Engineer: How does a nanobody grip a surface that mixes aromatic and aliphatic side chains with charges and strand backbone? That is the problem on this archaeal ATPase, fused to C-terminal DUF234 domain protein, from Lachnospiraceae.

The target sequence, possibly a single domain: MGSVFEDMCKYYTLEQGIQGKFDNFITKVGTWWGTELLLDSNNKKFQQSADIDVVGISDIDKTAVIGECKFKNEKIDKKIYDTLIRRSALISGKYRIIKYIFFSLSGYTEWFDSFNDTNVILLTIHDLYN

The starting nanobody: QVQLQESGGGLVQPGGSLRLSCAASGDTSNITAVGWYRQAPGHQRELVAVKFGSDISIYTESVKGRFTISRDNARKMVYLQMNSLKPEDTAVYYCNALASSYEDGWSLSDRYWGQGTQVTVSS

Folding the sequences together gives this model.
Amino acid sequence: MGSVFEDMCKYYTLEQGIQGKFDNFITKVGTWWGTELLLDSNNKKFQQSADIDVVGISDIDKTAVIGECKFKNEKIDKKIYDTLIRRSALISGKYRIIKYIFFSLSGYTEWFDSFNDTNVILLTIHDLYN
Amino acid sequence: QVQLQESGGGLVQPGGSLRLSCAASGDTSNITAVGWYRQAPGHQRELVAVKFGSDISIYTESVKGRFTISRDNARKMVYLQMNSLKPEDTAVYYCNALASSYEDGWSLSDRYWGQGTQVTVSS
């Protein structure tokens, strides 16, 4: 069930990208996974697994959009937002990130009420159908 | 690599029905979405229907309730049942598949297209 919704999010991202709706044309879409290096509460480095649910790329322009899909009963909050922004660094050595996309089943917490960043796109499952 | 071949197009009167078929061959195990697009003369290619997995189908508004996309994995076929056809449905219809591949921490998907089949709705 979750993988079907991730496929829908990737398909939506590609459809919007080939129409130029992210300021550049995105021609491929997928998922990235690997590891990230973080600091614990004692400032010691540790590794953990990481993924980026949606990655749309242009190999010609060396640009990307990246996204997070949350199709759970929980709203997307600041922590989920911060995590995607942090993980952009795992891609940005090769691609310039031009948009960040969030797809939520249950919506967004009140932290987003005054949110104003034109490079961040906040969507719900209803936006995928319309 | 995925190859797609459409069939089933033709001339039909308004109100009639057609069933388009799309045969998929090659590496079909990684297809994550299948769909139909259409292009009328002087227009851009537009989405008609897309199917994700076994349960989720999305249609452009102008065909909802009249067209049905389906997939037969055993026969490697994708279908578009078109009922209550209208002259504005006249177009070349293209089968489309999104198929993924894995490489070094990436799962990237490419779109594959058939050559198209003409549907003409006229009295």

Analyst: Nonpolar groups need burial, while charges and backbone need polar partners. Every structure and binding change here is computed, not measured. Numbering runs sequentially along each chain, and the parent is the best design so far.

Engineer: How does the first trial, S to L at position 109, rank against the start?

Analyst: Far above it in predicted binding, so it becomes the parent. This CDR3 residue keeps its backbone hydrogen bond to the target's V29 and adds packing on K10. Leucine plausibly covers lysine's hydrocarbon stem, outweighing a few contacts lost elsewhere.

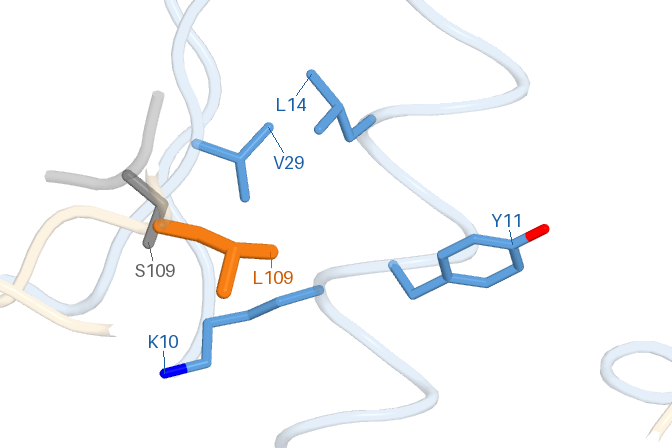
S to L at position 109 beside the target's K10 and V29, with the old side chain gray, the new one orange and target residues blue. Each close-up shows one of several predicted models, with close polar atoms joined by dashes; the discussion ignores those that don't recur across predictions.

Engineer: How does binding shift with W to F at position 106?

Analyst: Sharply downward in the prediction, so tryptophan stays. Both CDR3 rings lie against the target's W32 and V55, with phenylalanine trading I57 for I91 and Y95. The smaller ring may fill this hydrophobic patch less well here, but the contacts don't explain so large a drop.

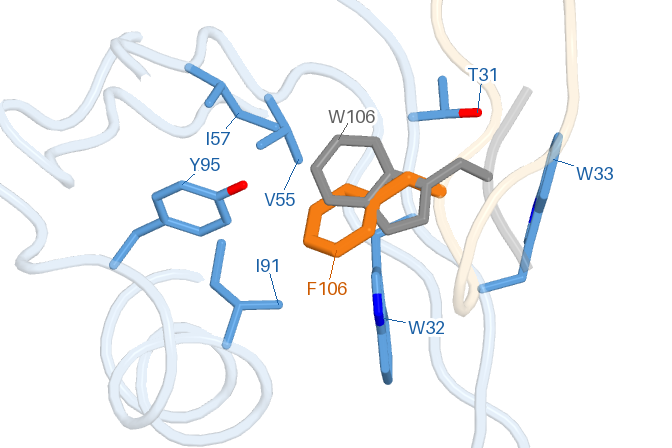
W to F at position 106, with the target's W32, V55, I57, I91 and Y95.

Engineer: Would G to Q at position 105 beat the parent?

Analyst: Most likely, yes, by the prediction, and it is carried forward. The CDR3 backbone still pairs with the target's W33, and the new side chain rests on W32, probably covering aromatic surface that glycine cannot reach.

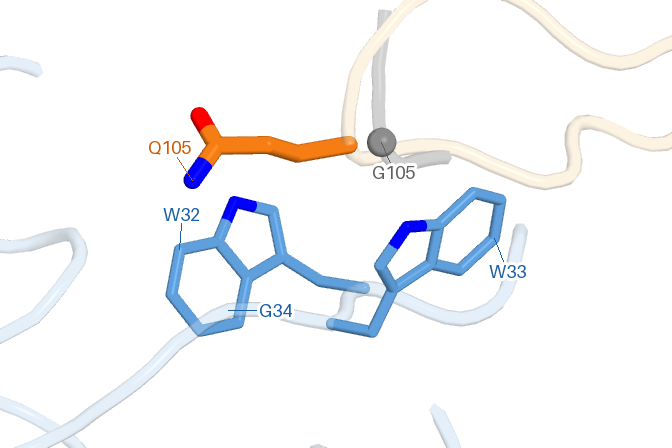
G to Q at position 105, with the target's W32 and W33.

Engineer: Will I to V at position 56 engage the target more strongly?

Analyst: No, about as strongly in the model, so isoleucine stays. The shorter CDR2 side chain keeps the target's V4 and M8 but loses Y129, a contact that seems dispensable.

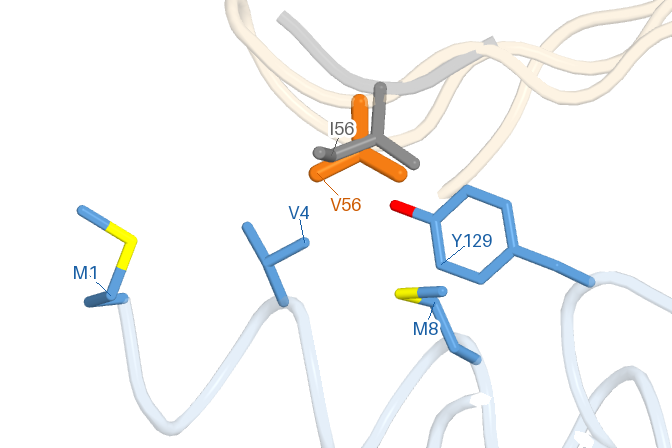
I to V at position 56, with the target's V4, M8 and Y129.

Engineer: Does Y to D at position 102, with S to Y at position 107, make a stronger binder?

Analyst: No, it is predicted to be far weaker and is dropped. In the parent, both CDR3 residues touch the target's W33, and S107 makes a backbone bond to T31. The variant has no reliable placement, so neither mutation can be singled out.

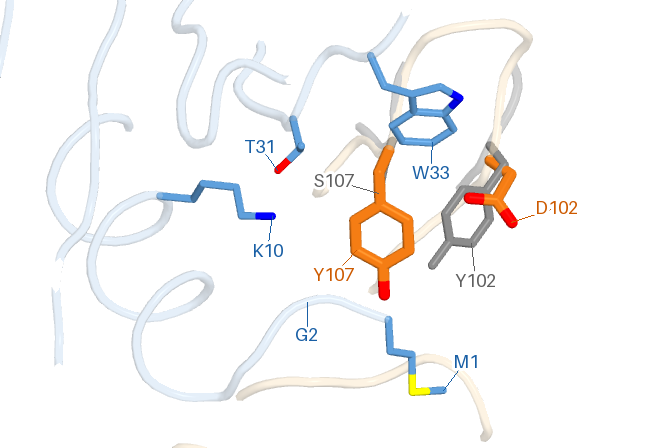
Y to D at position 102 and S to Y at position 107, with the target's T31 and W33.

Engineer: Tell me what F to I at position 52 and G to D at position 53 do to affinity.

Analyst: They lower predicted affinity greatly, so the parent stands. In CDR2, F52 spans the target's helical D7, M8 and Y11, while G53 grazes V4. Losing the ring or adding charge near D7 could hurt, but the variant's pose is too uncertain to tell.

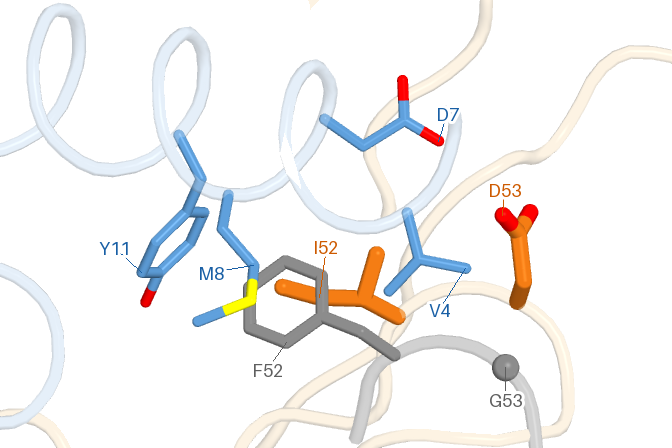
F to I at position 52 and G to D at position 53, with the target's V4, D7, M8 and Y11.

Engineer: Where does L to F at position 109 rank?

Analyst: Below the parent in the prediction, so leucine stays. The ring keeps the target's V29 and K10 and reaches D7, while the binder's T32 loses D7. A nonpolar ring may be a poor neighbor for that carboxylate.

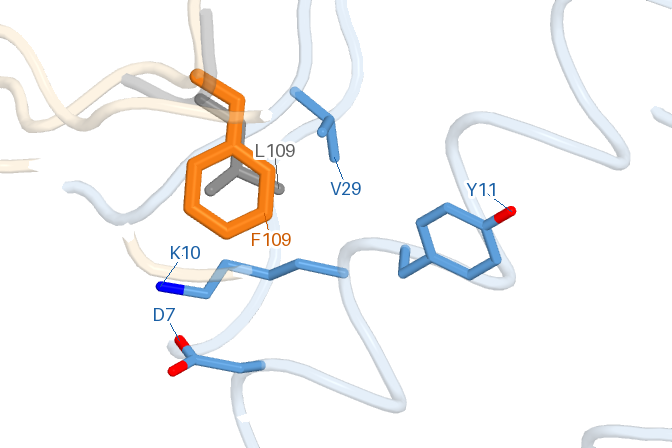
L to F at position 109, with the target's D7, K10 and V29.

Engineer: How does binding shift with S to A at position 57, Y to P at position 102 and D to G at position 104?

Analyst: Upward in the model, and all three are kept. Position 57 in CDR2 still only brushes the target's Y129, position 104 still brushes W33, and position 102 gives up its W33 packing. These contacts don't explain the gain. Proline and glycine might suit the CDR3 loop's shape, but no mutation is isolated.

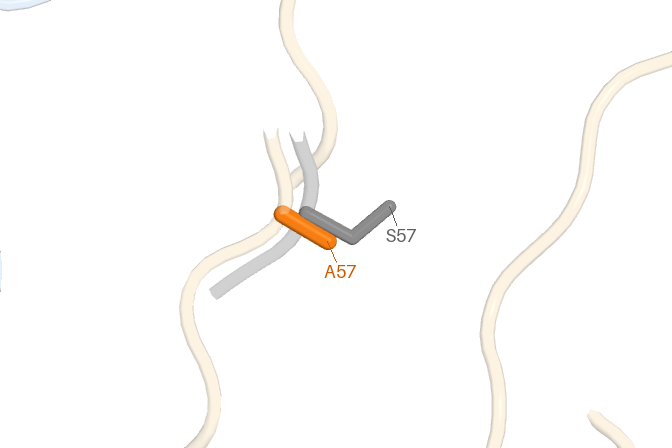
S to A at position 57, with no target residue close enough to draw.

Engineer: Would A to V at position 33, with W to F at position 106, beat the parent?

Analyst: The prediction says yes, and both go forward. In CDR1, valine lightly touches the target's D7 and Y11, where alanine had no steady contact. F106 retains W32, V55 and I91 but loses I57 and Y95. The same ring change fared badly alone in an earlier parent, so its effect may depend on context, or valine may compensate.

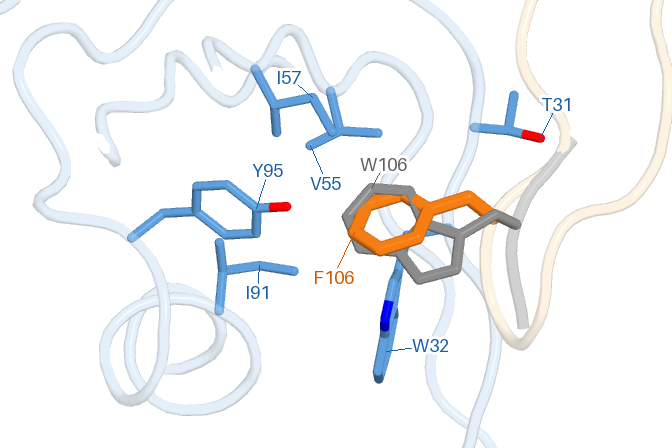
W to F at position 106, with the target's W32, V55, I57, I91 and Y95.

Engineer: Will L to Y at position 109 strengthen binding?

Analyst: No, it is modelled as about even, so leucine stays. In this parent, leucine's only steady contact is the backbone bond to the target's V29. Tyrosine adds K10 packing and a hydrogen bond to D7. Its hydroxyl may suit that acid better than phenylalanine's bare ring, yet brings no net gain.

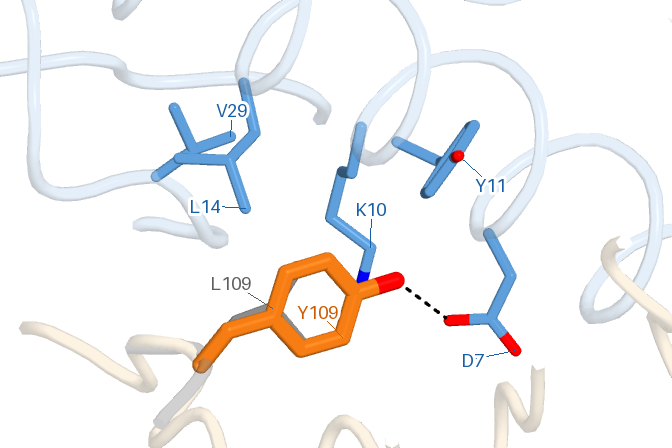
L to Y at position 109, with the target's D7, K10 and V29.

Engineer: Is the variant with S to L at position 107 and R to L at position 111 stronger?

Analyst: No, it is predicted to be much weaker and is set aside. Position 107 keeps its backbone bond to the target's T31, but position 111, also in CDR3, loses its salt bridge to E15. Packing on the target's L14 and K28 goes too. The lost charge pair is a likely cause, though it isn't tested alone.

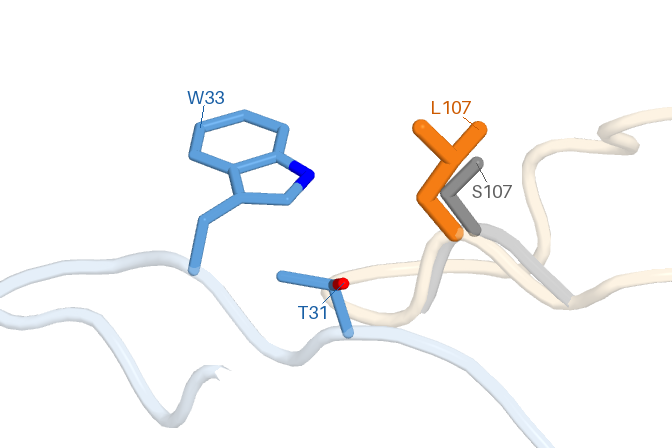
S to L at position 107, with the target's T31 and W33.

Engineer: What do F to M at position 52 and Q to W at position 105 do to affinity?

Analyst: They cut predicted affinity sharply, and neither is kept. Methionine touches the same helix residues as phenylalanine, but the pose shifts. The binder's W105 spreads across the target's strands, including V55 and I57, while F106 loses W32 and V55. The backbone bonds to the target's T31 and W33 vanish, suggesting that the added bulk disrupts strand pairing.

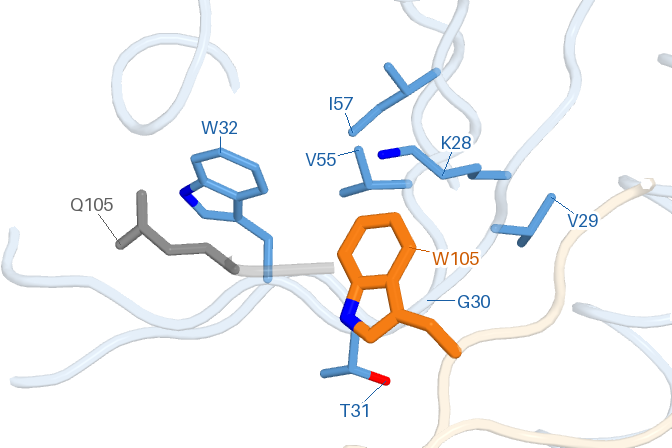
Q to W at position 105, with the old binder laid onto the new pose beside the target's V29, W32, V55 and I57.

Engineer: How does F to I at position 106 rank?

Analyst: Below the parent in predicted binding, so phenylalanine stays. Packing on the target's W32, V55 and I91 gives way to glancing contact with T31, W32 and I57. Isoleucine probably lacks a ring's reach and flat face.

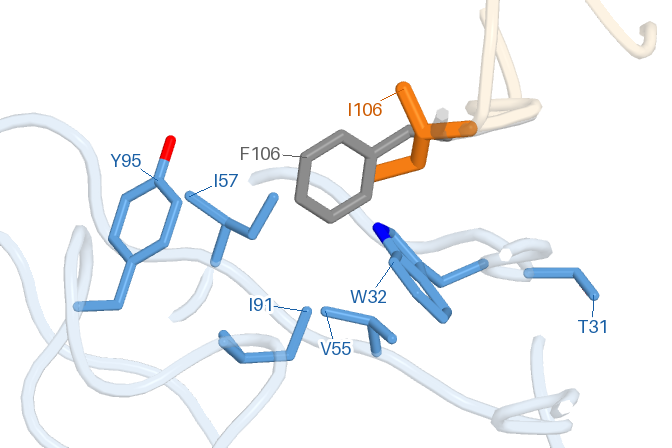
F to I at position 106, with the target's T31, W32, V55, I57 and I91.

Engineer: Does binding shift with T to K at position 32?

Analyst: Not appreciably in the model, so threonine stays. Either CDR1 side chain only skims the target's D7, and no salt bridge appears despite the opposite charges.

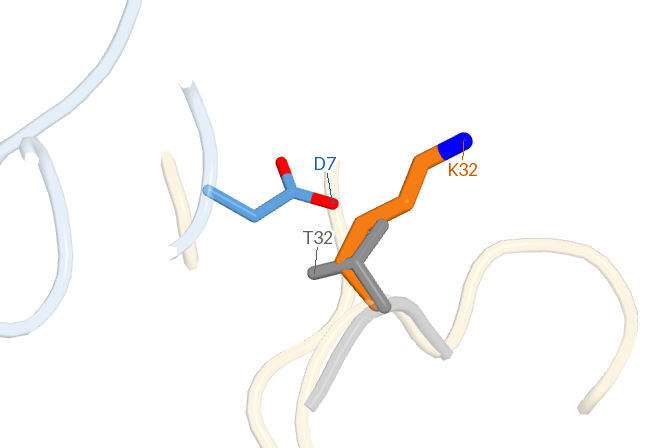
T to K at position 32, with the target's D7.

Engineer: Would I to V at position 56, with S to E at position 107, beat the parent?

Analyst: Probably not; they are predicted to be even, so the parent stands. Valine keeps the target's V4 and M8 and adds M1. Glutamate preserves the bond to T31, which uses the backbone and so need not depend on serine.

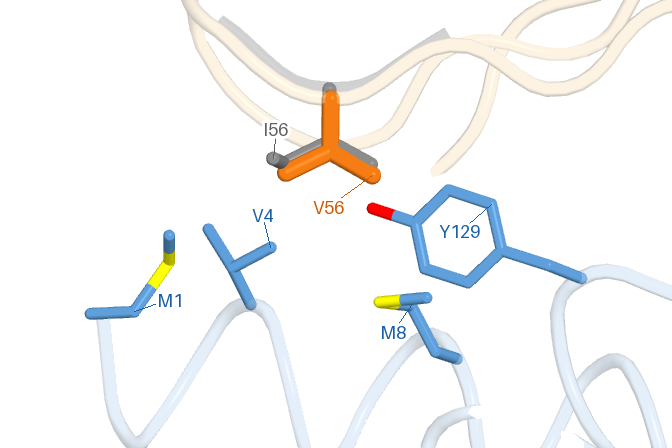
I to V at position 56, with the target's M1, V4 and M8.

Engineer: Will V to D at position 33, with F to P at position 52, engage more strongly?

Analyst: No, far less strongly in the prediction, and both are dropped. The parent's residues face the target's D7 and Y11, while the variant finds no dependable pose. Repulsion from D7, loss of the ring or backbone strain from proline could each contribute.

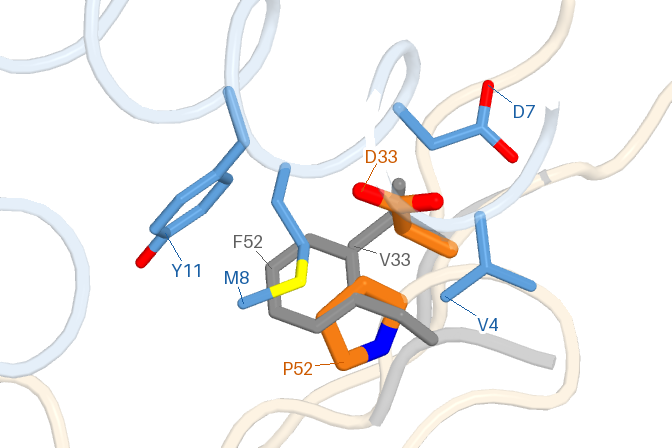
V to D at position 33 and F to P at position 52, laid onto the earlier pose beside the target's D7, M8 and Y11.

Engineer: Does I to L at position 56 make a stronger binder?

Analyst: No, it is expected to bind about as well, so isoleucine stays. Leucine keeps the target's V4 and M8 and adds Y129, which again seems to matter little.

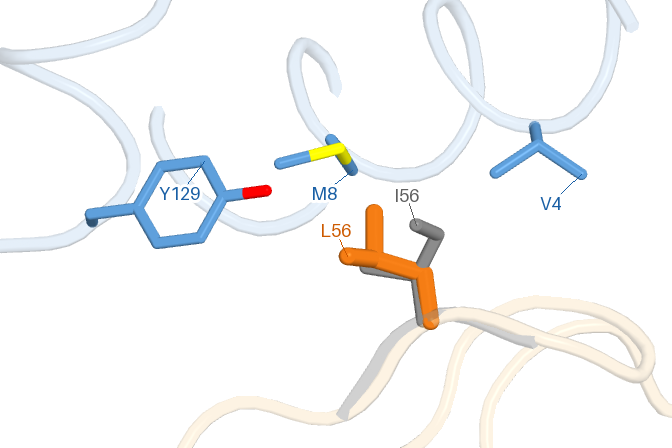
I to L at position 56, with the target's V4, M8 and Y129.

Engineer: Which design comes out best?

Analyst: The one carrying V33, A57, P102, G104, Q105, F106 and L109. Its predicted binding is far better than the start's, with a confidently modelled interface.

Its sequence: QVQLQESGGGLVQPGGSLRLSCAASGDTSNITVVGWYRQAPGHQRELVAVKFGSDIAIYTESVKGRFTISRDNARKMVYLQMNSLKPEDTAVYYCNALASSPEGQFSLLDRYWGQGTQVTVSS

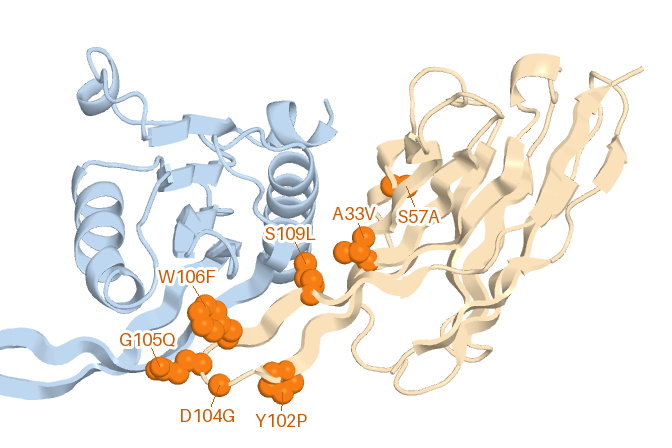
The final complex, with the target pale blue, the binder pale orange and side chains that differ from the start as orange spheres.

Engineer: What does this target want from a binder?

Analyst: The predictions favor a CDR3 whose backbone at positions 105, 107 and 109 pairs with the target's W33, T31 and V29. Along it, they favor glutamine at 105 against W32, an aromatic ring at 106 over W32, V55 and I91, and leucine at 109, with tyrosine about equal.

Against the target's helix, the favored design keeps the binder's Y37 hydrogen-bonded to Y11, F52 across D7, M8 and Y11, and R111 paired with E15. Position 56 accepts isoleucine, valine or leucine over V4 and M8.

The predictions disfavor isoleucine at 106 and phenylalanine at 109. On evidence from paired mutations only, they also warn against replacing F52 or R111, adding great bulk at 105, or placing acids near the target's D7.